Side-chain recognition between a minibinder and thiopurine S-methyltransferase

The target was thiopurine S-methyltransferase from Pseudomonadota, possibly a single domain of it: MEAEFWHGKWAREEIAFHLAQANPLLTQYLESLQLATGARVFLPLCGKSLDIHWLRQGGYRLVGIDLSEIAIRALFDELQLQPVITQHAGLLQFSAAGIDMFVGDFFSLDAALLGTVDAVYDRAALVALPPAMRTAYSQHLQALSHQAAQLLITYEYEQTLADGPPFAVLASEVQQHYAQHYQLSHLTRVAVAGGIKGKAPATESVWLLQPHK

The starting design was a 92-residue minibinder: DDEFKNLSPSLISKFYQAYMFFVLFLEENPDGKNEEIIKELLRALKLLDKDEFKFFFRFFIYYYGIGGSSDEEENEKLYKRLEKLWKKAQAQ

The predicted pose of the binder on its target:
């Protein structure tokens, strides 16, 4: 029973992400940020995404935050790294090989602790949050990163056809969150294979957010 | 929406933690690894007084449909399951 349950669970998780590799949208569009090698990229609400593996192989320094210590420990195990763990008020920090992962409440992280970042990669973060939280999230993210440029991935679908997360975040909402401080470029829109949860036809959008000069 | 316009940072923090661990709890389908996920959910639930718990989890399940369905009996079963966990968290 436990072995069959584990195989079923892994299959469902793989289908939900469709990942034998990093998100193709990341690998195709990261260059739009024009980052130097060794740039420090912030991944909010990052979990143990395979995007982290790809970014590390690209020579980037990484900083992320996730609420689950389980996920972050699994990440370092998968990377085959032994992190140094530092405790801060309300947060843990796992560090190894140019990777810093905070464990705890995103809203408890501040800019001083985060440090300077060259860009934000927002995938599976904004769209993970219910509508009532997205304004607070986007405002805190901008404050934390000193309005660093962002590569943002969103979903577009009829919300009544499937429950979140991931939630639909339409272009008008992206503008509502970010147009005051960013120039927005809609880089691409692609169909989501199989739709959201197999129920809602959906598209995935890639946004480049460049801070106003 | 209005109930979050002027919320303190601590209330937003409580809502975020409850929401995120609730989603993880549902997605991980509580089993052997789920005991660790349940412990994380209990920590978030422990932060909530009775009114906060009731408001947040009714809001998650019935307004946002998280873990919910069109079947009100299934939604109430889910809510009652979380209420038992909340009571367990308060006892710790």
């Amino acid at each position: 029973m436990e072995a069959e349950f584990w195989h079923g669970k892994w299959a469902r998780e793989e289908i939900a992400f469709h990942l034998a590799q990093a998100n193709p949208l990341l690998t195709q569009y990261l260059e739009s940020l024009q980052l130097a090698t060794g740039a420090r990229v912030f991944l909010p609400l990052c979990g143990k995404s395979l995007d982290i593996h790809w970014l590390r192989q690209g020579g980037y320094r990484l900083v992320g935050i996730d609420l689950s210590e389980i996920a972050i420990r699994a990440l370092f195990d998968e990377l085959q790294l032994q992190p140094v763990i530092t405790q801060h008020a309300g947060l843990l920090q796992f560090s190894a090989a140019g990777i810093d992962m905070f464990v705890g409440d995103f809203f408890s992280l501040d800019a001083a602790l985060l440090g300077t970042v060259d860009a934000v990669y927002d995938r599976a973060a904004l769209v993970a949050l219910p509508p009532a939280m997205r304004t607070a999230y986007s405002q805190h993210l901008q404050a934390l990163s000193h309005q660093a440029a962002q590569l943002l991935i969103t979903y577009e679908y009829e919300q009544t056809l499937a429950d979140g997360p991931p939630f639909a975040v339409l272009a008008s909402e992206v503008q509502q969150h970010y147009a005051q401080h960013y120039q927005l470029s809609h880089l691409t829109r692609v169909a989501v294979a199989g739709g959201i949860k197999g129920k809602a036809p959906a598209t995935e959008s890639v946004w480049l957010l460049q801070p106003h000069k | 929406d209005d109930e979050f316009k002027n919320l303190s940072p601590s209330l937003i923090s409580k809502f975020y933690q409850a929401y995120m661990f609730f989603v993880l709890f549902l997605e991980e389908n509580p089993d052997g690894k789920n005991e660790e996920i349940i412990k994380e959910l209990l920590r978030a639930l422990k932060l909530l007084d009775k009114d906060e718990f009731k408001f947040f989890f009714r809001f998650f399940i019935y307004y946002y449909g998280i873990g919910g369905s069109s079947d009100e009996e299934e939604n109430e079963k889910l809510y009652k399951r979380l209420e038992k966990l909340w009571k367990k968290a308060q006892a710790q």

The site was largely hydrophobic, with polar groups at its edge. From the binder's first helix, Tyr16 lay among the target's Leu45, Leu67, Asp105, Phe106, Phe107, Leu129 and Met133, while Ser13 hydrogen-bonded to Asp105. The binder's Glu40 bonded to the target's Ser68 and Glu69 backbone, and its Tyr64 rested on the target's Pro130 and Pro131. All structures and effects described here were computed, and none was measured.

Carrying Asp31Leu and Tyr64Leu, the first candidate's modelled complex appeared as stable as the starting one. Binder position 31, in a loop, made no lasting contact either way. Leu64, in the third helix, kept the target's Pro130 but lost Pro131 and a hydrogen bond to the Ala132 backbone. The binder's Phe59 moved against Ala132, perhaps compensating. Neither substitution was kept.

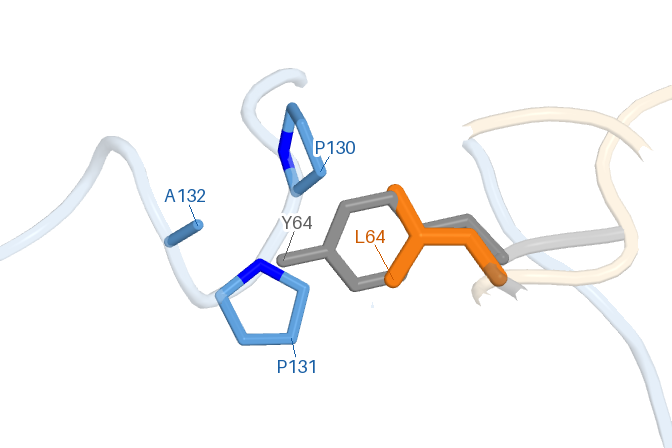
Tyr64Leu beside the target's Pro130, Pro131 and Ala132, with the old side chain gray, the new one orange and target residues blue. In every panel, a dashed line is a polar contact in that particular model; the text goes by what most predictions agree on, which may be fewer bonds.

Applied to the starting design, Ser13Asn and Gln17Arg were predicted to be detrimental to binding. Asn13 only grazed the target's Asp105, where serine had made a hydrogen bond. Arg17 lay against the target's Leu67, as glutamine had, and the binder shifted. The lost bond was a plausible cause, although the substitutions were not separated.

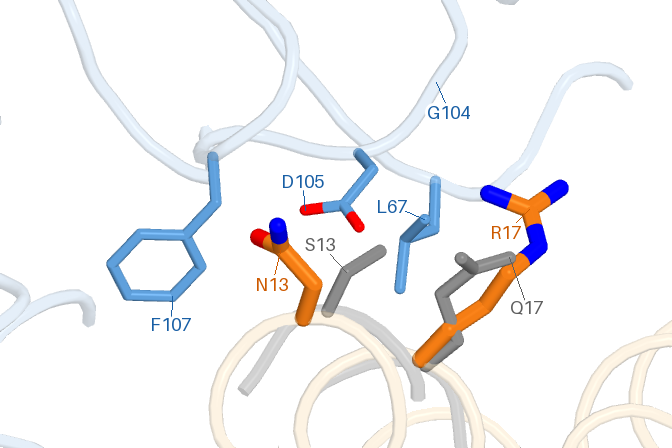
Ser13Asn and Gln17Arg near the target's Leu67, Gly104, Asp105 and Phe107.

Ser13Pro with Val23Ile gave a worse predicted binder. Ile23, in the first helix, retained valine's contact with the target's Pro165. Proline, however, has no hydrogen-bond donor to offer the target's Asp105, and that bond disappeared as the binder moved. The starting design remained the best so far.

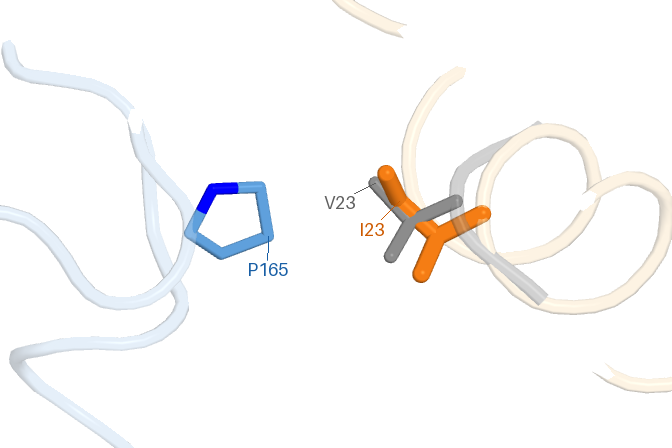
Val23Ile beside the target's Pro165.

Where Ile66Gln was made, predicted affinity climbed. In this loop after the third helix, isoleucine had hardly reached the target's Gly164 and Phe167. Gln66 lay against the target's Gln159, and its backbone bonded to Asp163. The binder also resettled, bringing its Phe59 onto the target's Pro130 and Met133 and its Tyr63 onto Pro130. A polar residue may have suited this polar edge better than a poorly buried hydrocarbon. This became the best design so far.

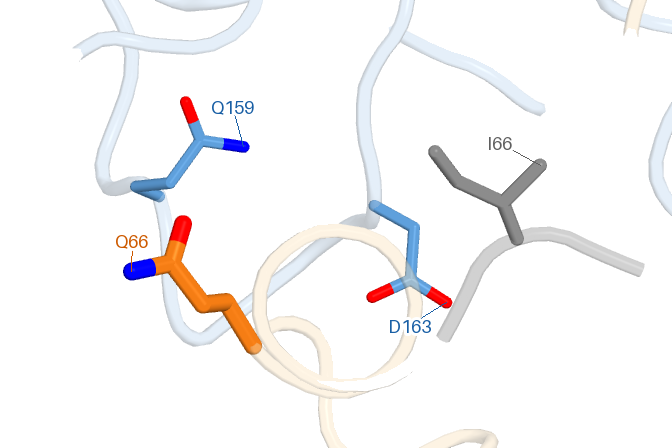
Ile66Gln near the target's Gln159 and Asp163, with the old binder laid onto the new pose.

The computed affinity conferred by Glu28Trp equalled that of the best design so far. Neither side chain at this first-helix position held the target. A shift let the binder's Glu27 form a salt bridge with the target's Lys197, without net benefit, and the substitution was dropped.

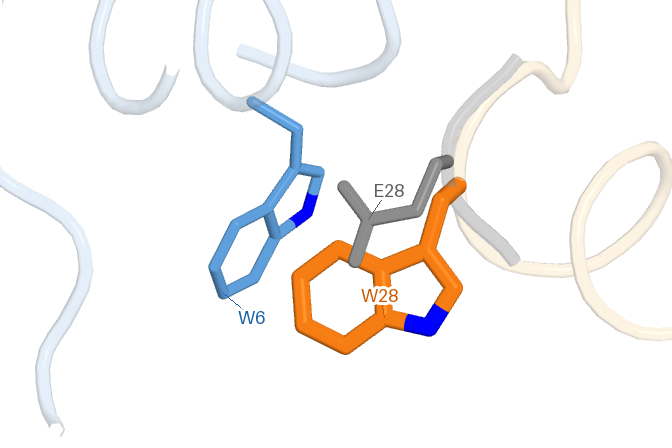
Glu28Trp and the target's Trp6, with the old binder laid onto the new pose.

Carrying Glu27Leu, the modelled complex appeared as stable as before. Neither glutamate nor leucine made steady contact from this neighboring position, so the added hydrophobic surface apparently had no partner. Glutamate stayed.

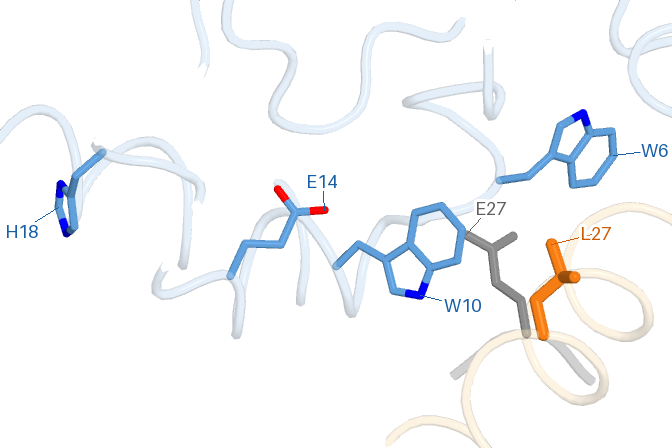
Glu27Leu with the target's Trp6, Trp10, Glu14 and His18.

Ser13Tyr and Lys77Asn together were predicted to be severely detrimental. Binder position 77, in the fourth helix, was off the interface in both designs. Tyr13 pressed against the target's Asp105 without serine's hydrogen bond, and the displaced binder lost contacts from its Gln17 to Asp105 and its Ser69 to the target's Asp163. The ring was probably too bulky for a place suited to a small hydroxyl.

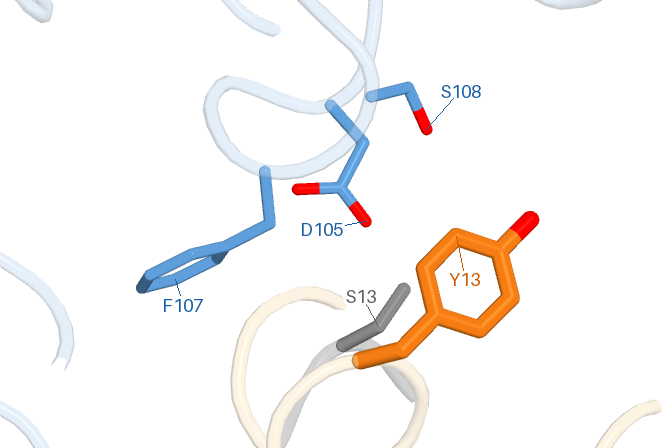
Ser13Tyr beside the target's Asp105, Phe107 and Ser108.

Gln66Gly brought no change in predicted binding and was not kept. Glycine gave up the target's Gln159 and only brushed Asp163, which also lost its bond from the binder's Ser69. These contacts thus seemed dispensable, and the earlier gain may have owed more to removing isoleucine than to adding glutamine.

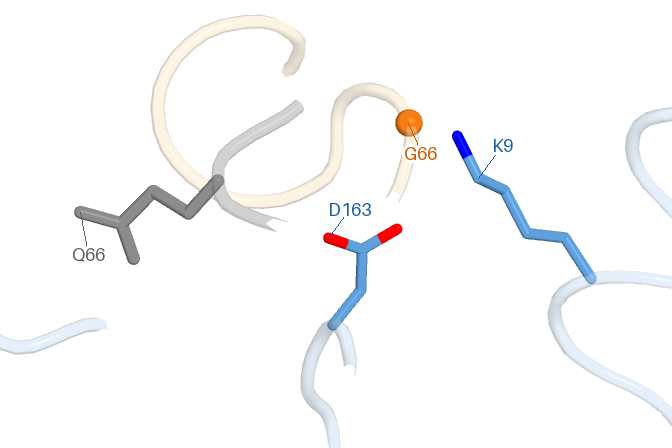
Gln66Gly near the target's Lys9 and Asp163, with the old binder laid onto the new pose.

Where Val23Ile was made alone, predicted affinity was preserved. Valine no longer held the target in this pose, and the longer isoleucine reached the target's Pro165 to no advantage. Valine stayed, and the result pointed to Ser13Pro as the likelier fault in the earlier pairing.

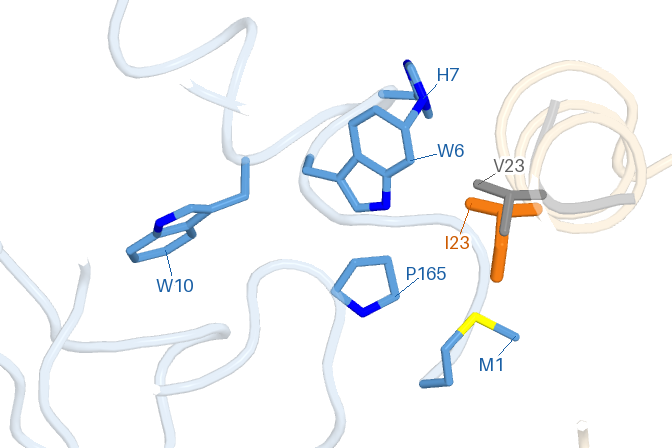
Val23Ile with the target's Met1, Trp6, His7, Trp10 and Pro165.

The computed affinity with Gly67Tyr matched that of the best design so far. Glycine's backbone had bonded to the target's Asp163. Tyrosine instead lay against the target's Gln159, while the binder's Gln66 and Ser69 lost their respective contacts with Gln159 and Asp163. The loop seemed to trade contacts at little cost, and glycine stayed.

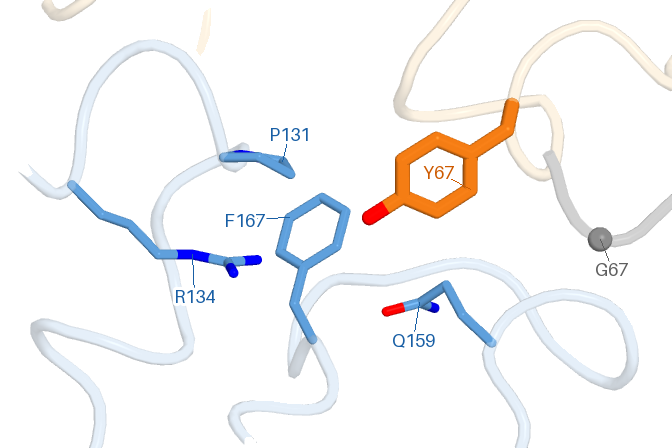
Gly67Tyr near the target's Pro131, Arg134, Gln159 and Phe167, with the old binder laid onto the new pose.

Carrying Ile12Phe and Arg81His, the modelled complex appeared no more or less stable. Phe12, in the first helix, added the target's Met133 to isoleucine's contacts with Phe107 and Ala136. In the fourth helix, where arginine had held nothing, His81 bonded to the target's Glu2 and lay on Phe5 and Trp6. The binder's Phe22 and Phe25 also reached Trp6, but its Tyr16 lost the target's Phe106 and its Gln17 stopped packing on Asp105. Gains and losses may have cancelled, and neither substitution was kept.

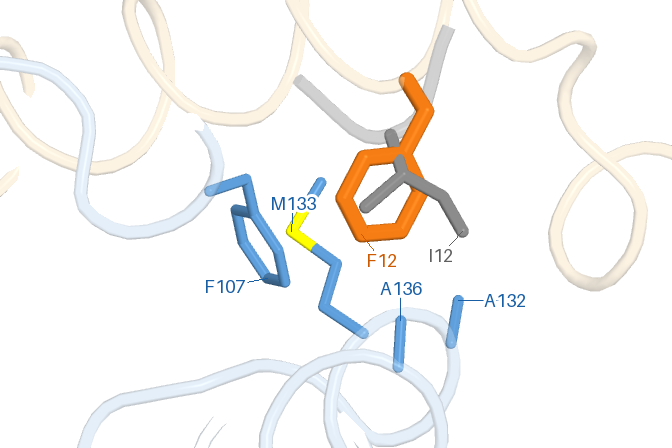
Ile12Phe beside the target's Phe107, Ala132, Met133 and Ala136.

Applied to the best design so far, Gln17Glu and Gly65Ala were predicted to impair binding. Binder loop position 65 barely reached the target's Asp163 either way. Gln17 had by now been hydrogen-bonded to the target's Asp105, whereas Glu17 lay on Leu67 with its negative charge close to that aspartate. Repulsion was the likely explanation, and the pair was discarded.

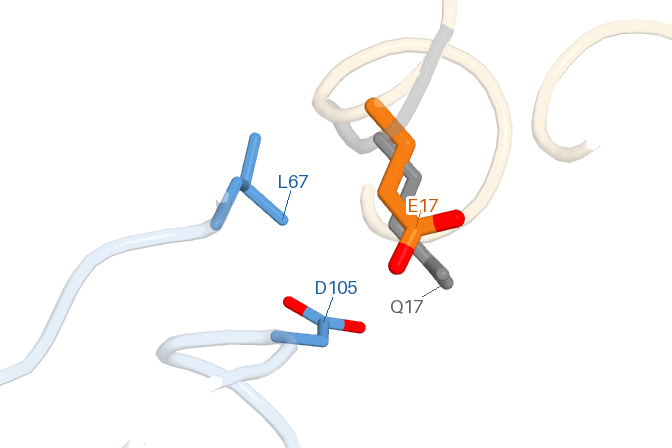
Gln17Glu beside the target's Leu67 and Asp105.

Phe21Met with Arg81Gln gave a better predicted binder. Met21, in the first helix, kept phenylalanine's contacts with the target's Leu67 and Ser68. Unlike arginine, Gln81 bonded to the target's Glu2 and lay on Phe5 and Trp6. The binder's Phe22 and Phe25 joined it on Trp6, and its Glu40 gained a bond to the target's Ile70 backbone, although its Met20 left Leu67. Covering aromatic surface probably helped, but His81 had made similar contacts without a gain, so neither substitution could take sole credit. Both were carried forward.

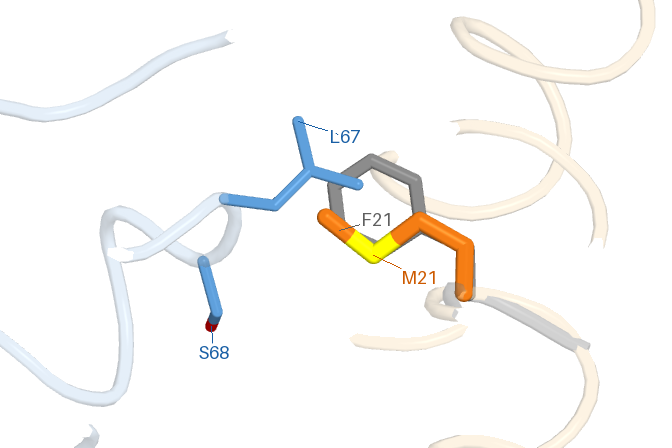
Phe21Met beside the target's Leu67 and Ser68.

Where Phe4Ile and Leu78Tyr were made, predicted affinity held steady. Binder loop position 4 only skimmed the target's Ala132 in either form. Tyr78, in the fourth helix, kept the target's Phe5 and Trp10 but exchanged Trp6 for Lys9. The binder's Phe22 and Phe60 reached Trp10, while its Gln17 lost the bond to Asp105. The pair was not kept.

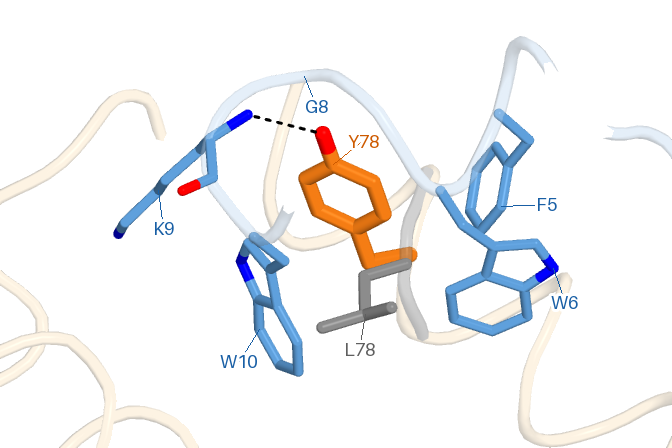
Leu78Tyr with the target's Phe5, Trp6, Gly8, Lys9 and Trp10.

The predicted affinity conferred by Phe22Lys and Phe59Met trailed far behind that of the best design so far. The binder's Phe22 had covered the target's Trp6, and its Phe59, in the third helix, had covered Pro130 and Met133. The candidate could not be placed reliably, so its contacts were unknown. Removing both rings and putting a charge into a hydrophobic contact plausibly disrupted the interface or the binder's own packing.

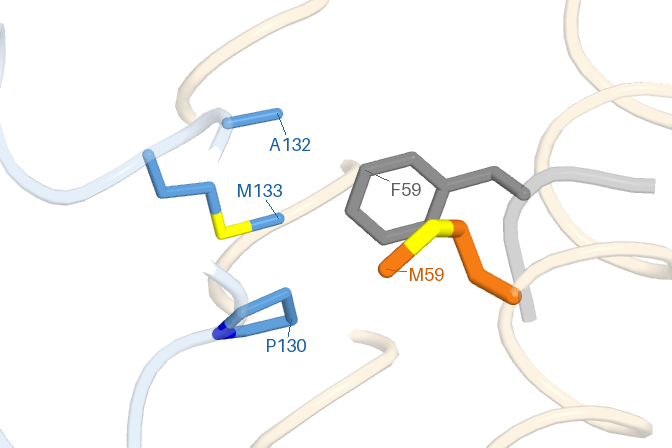
Phe59Met near the target's Pro130, Ala132 and Met133, with the variant laid onto the earlier design's pose.

Carrying Leu42Met, the modelled complex appeared equally stable. This second-helix position had no lasting contact with the target before or after the conservative exchange, and leucine stayed.

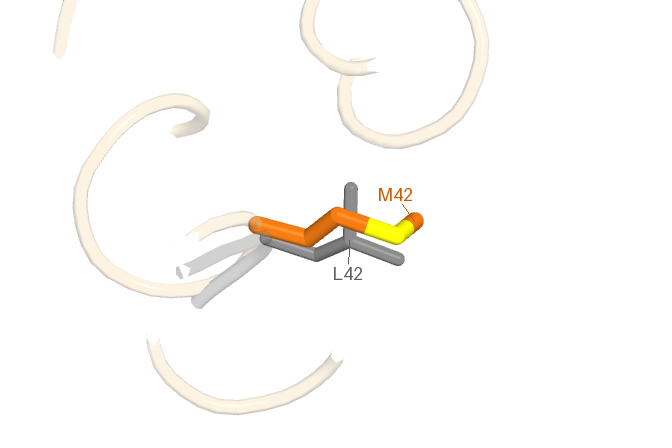
Leu42Met, with no target residue close enough to be drawn.

Tyr19Trp was predicted to be neutral for binding. The larger ring kept this first-helix position's contacts with the target's Pro130 and Phe167 and added a hydrogen bond to the Ala128 backbone. The contacts did not explain why that bond brought no gain. Tyrosine was retained.

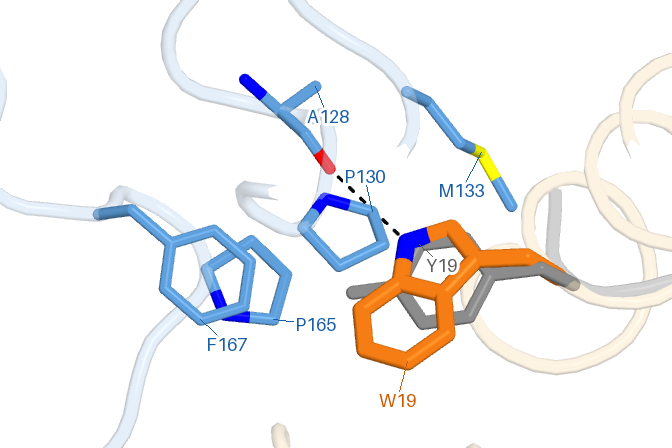
Tyr19Trp with the target's Ala128, Pro130, Met133, Pro165 and Phe167.

Tyr16Met with Gln17Asp gave a worse predicted binder. Met16 kept the target's Phe107, Leu129 and Met133 but lost Leu45, Leu67, Asp105 and Phe106, suggesting that it underfilled tyrosine's pocket. Asp17 touched Leu67 but lacked glutamine's bond to Asp105. The binder shifted, and its Met21 and Phe22 lost their contacts. Either substitution could have contributed, and neither was kept.

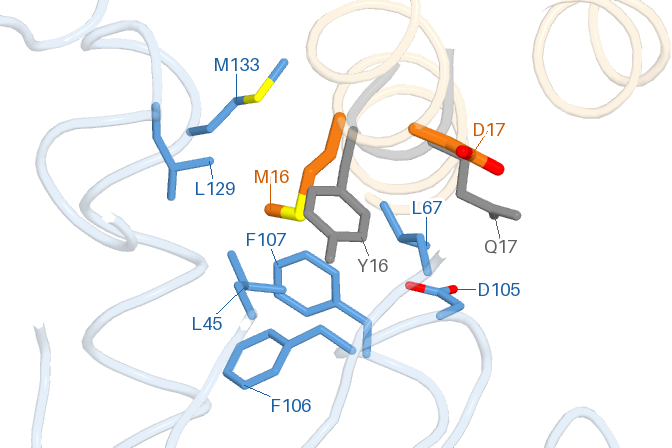
Tyr16Met and Gln17Asp among the target's Leu45, Leu67, Asp105, Phe106, Phe107, Leu129 and Met133.

The best design overall carried Phe21Met, Ile66Gln and Arg81Gln, and was predicted to bind far better than the starting design, with a confidently modelled interface: DDEFKNLSPSLISKFYQAYMMFVLFLEENPDGKNEEIIKELLRALKLLDKDEFKFFFRFFIYYYGQGGSSDEEENEKLYKQLEKLWKKAQAQ

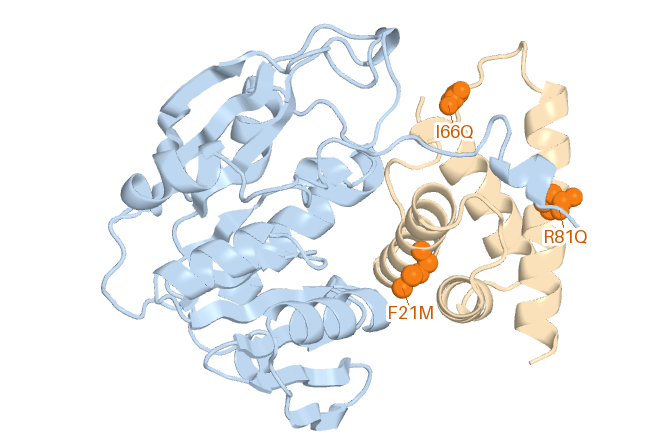
The final complex, with the target pale blue, the binder pale orange and the side chains that differ from the start as orange spheres.

The predictions favored a large aromatic residue at binder position 16, filling the pocket around the target's Leu67, Phe107 and Leu129, with a small hydroxyl at 13 and a neutral amide at 17 facing Asp105. They also favored rings at binder positions 19 and 59 over the target's Pro130, and hydrophobic cover for its Phe5, Trp6 and Trp10 from the binder's Phe22, Phe25, Leu26 and Leu78. At the edges, the best design placed Gln81 at the target's Glu2, and Met21 and Glu40 by its Ser68, while binder position 66 did better with glutamine or glycine than with isoleucine.

The candidates that fared worse suggested avoiding replacement of Ser13, acids at 17, a smaller side chain at 16, and loss of the rings at 22 and 59, although each of these came with a second substitution. Added bulk at the margins brought no predicted gain.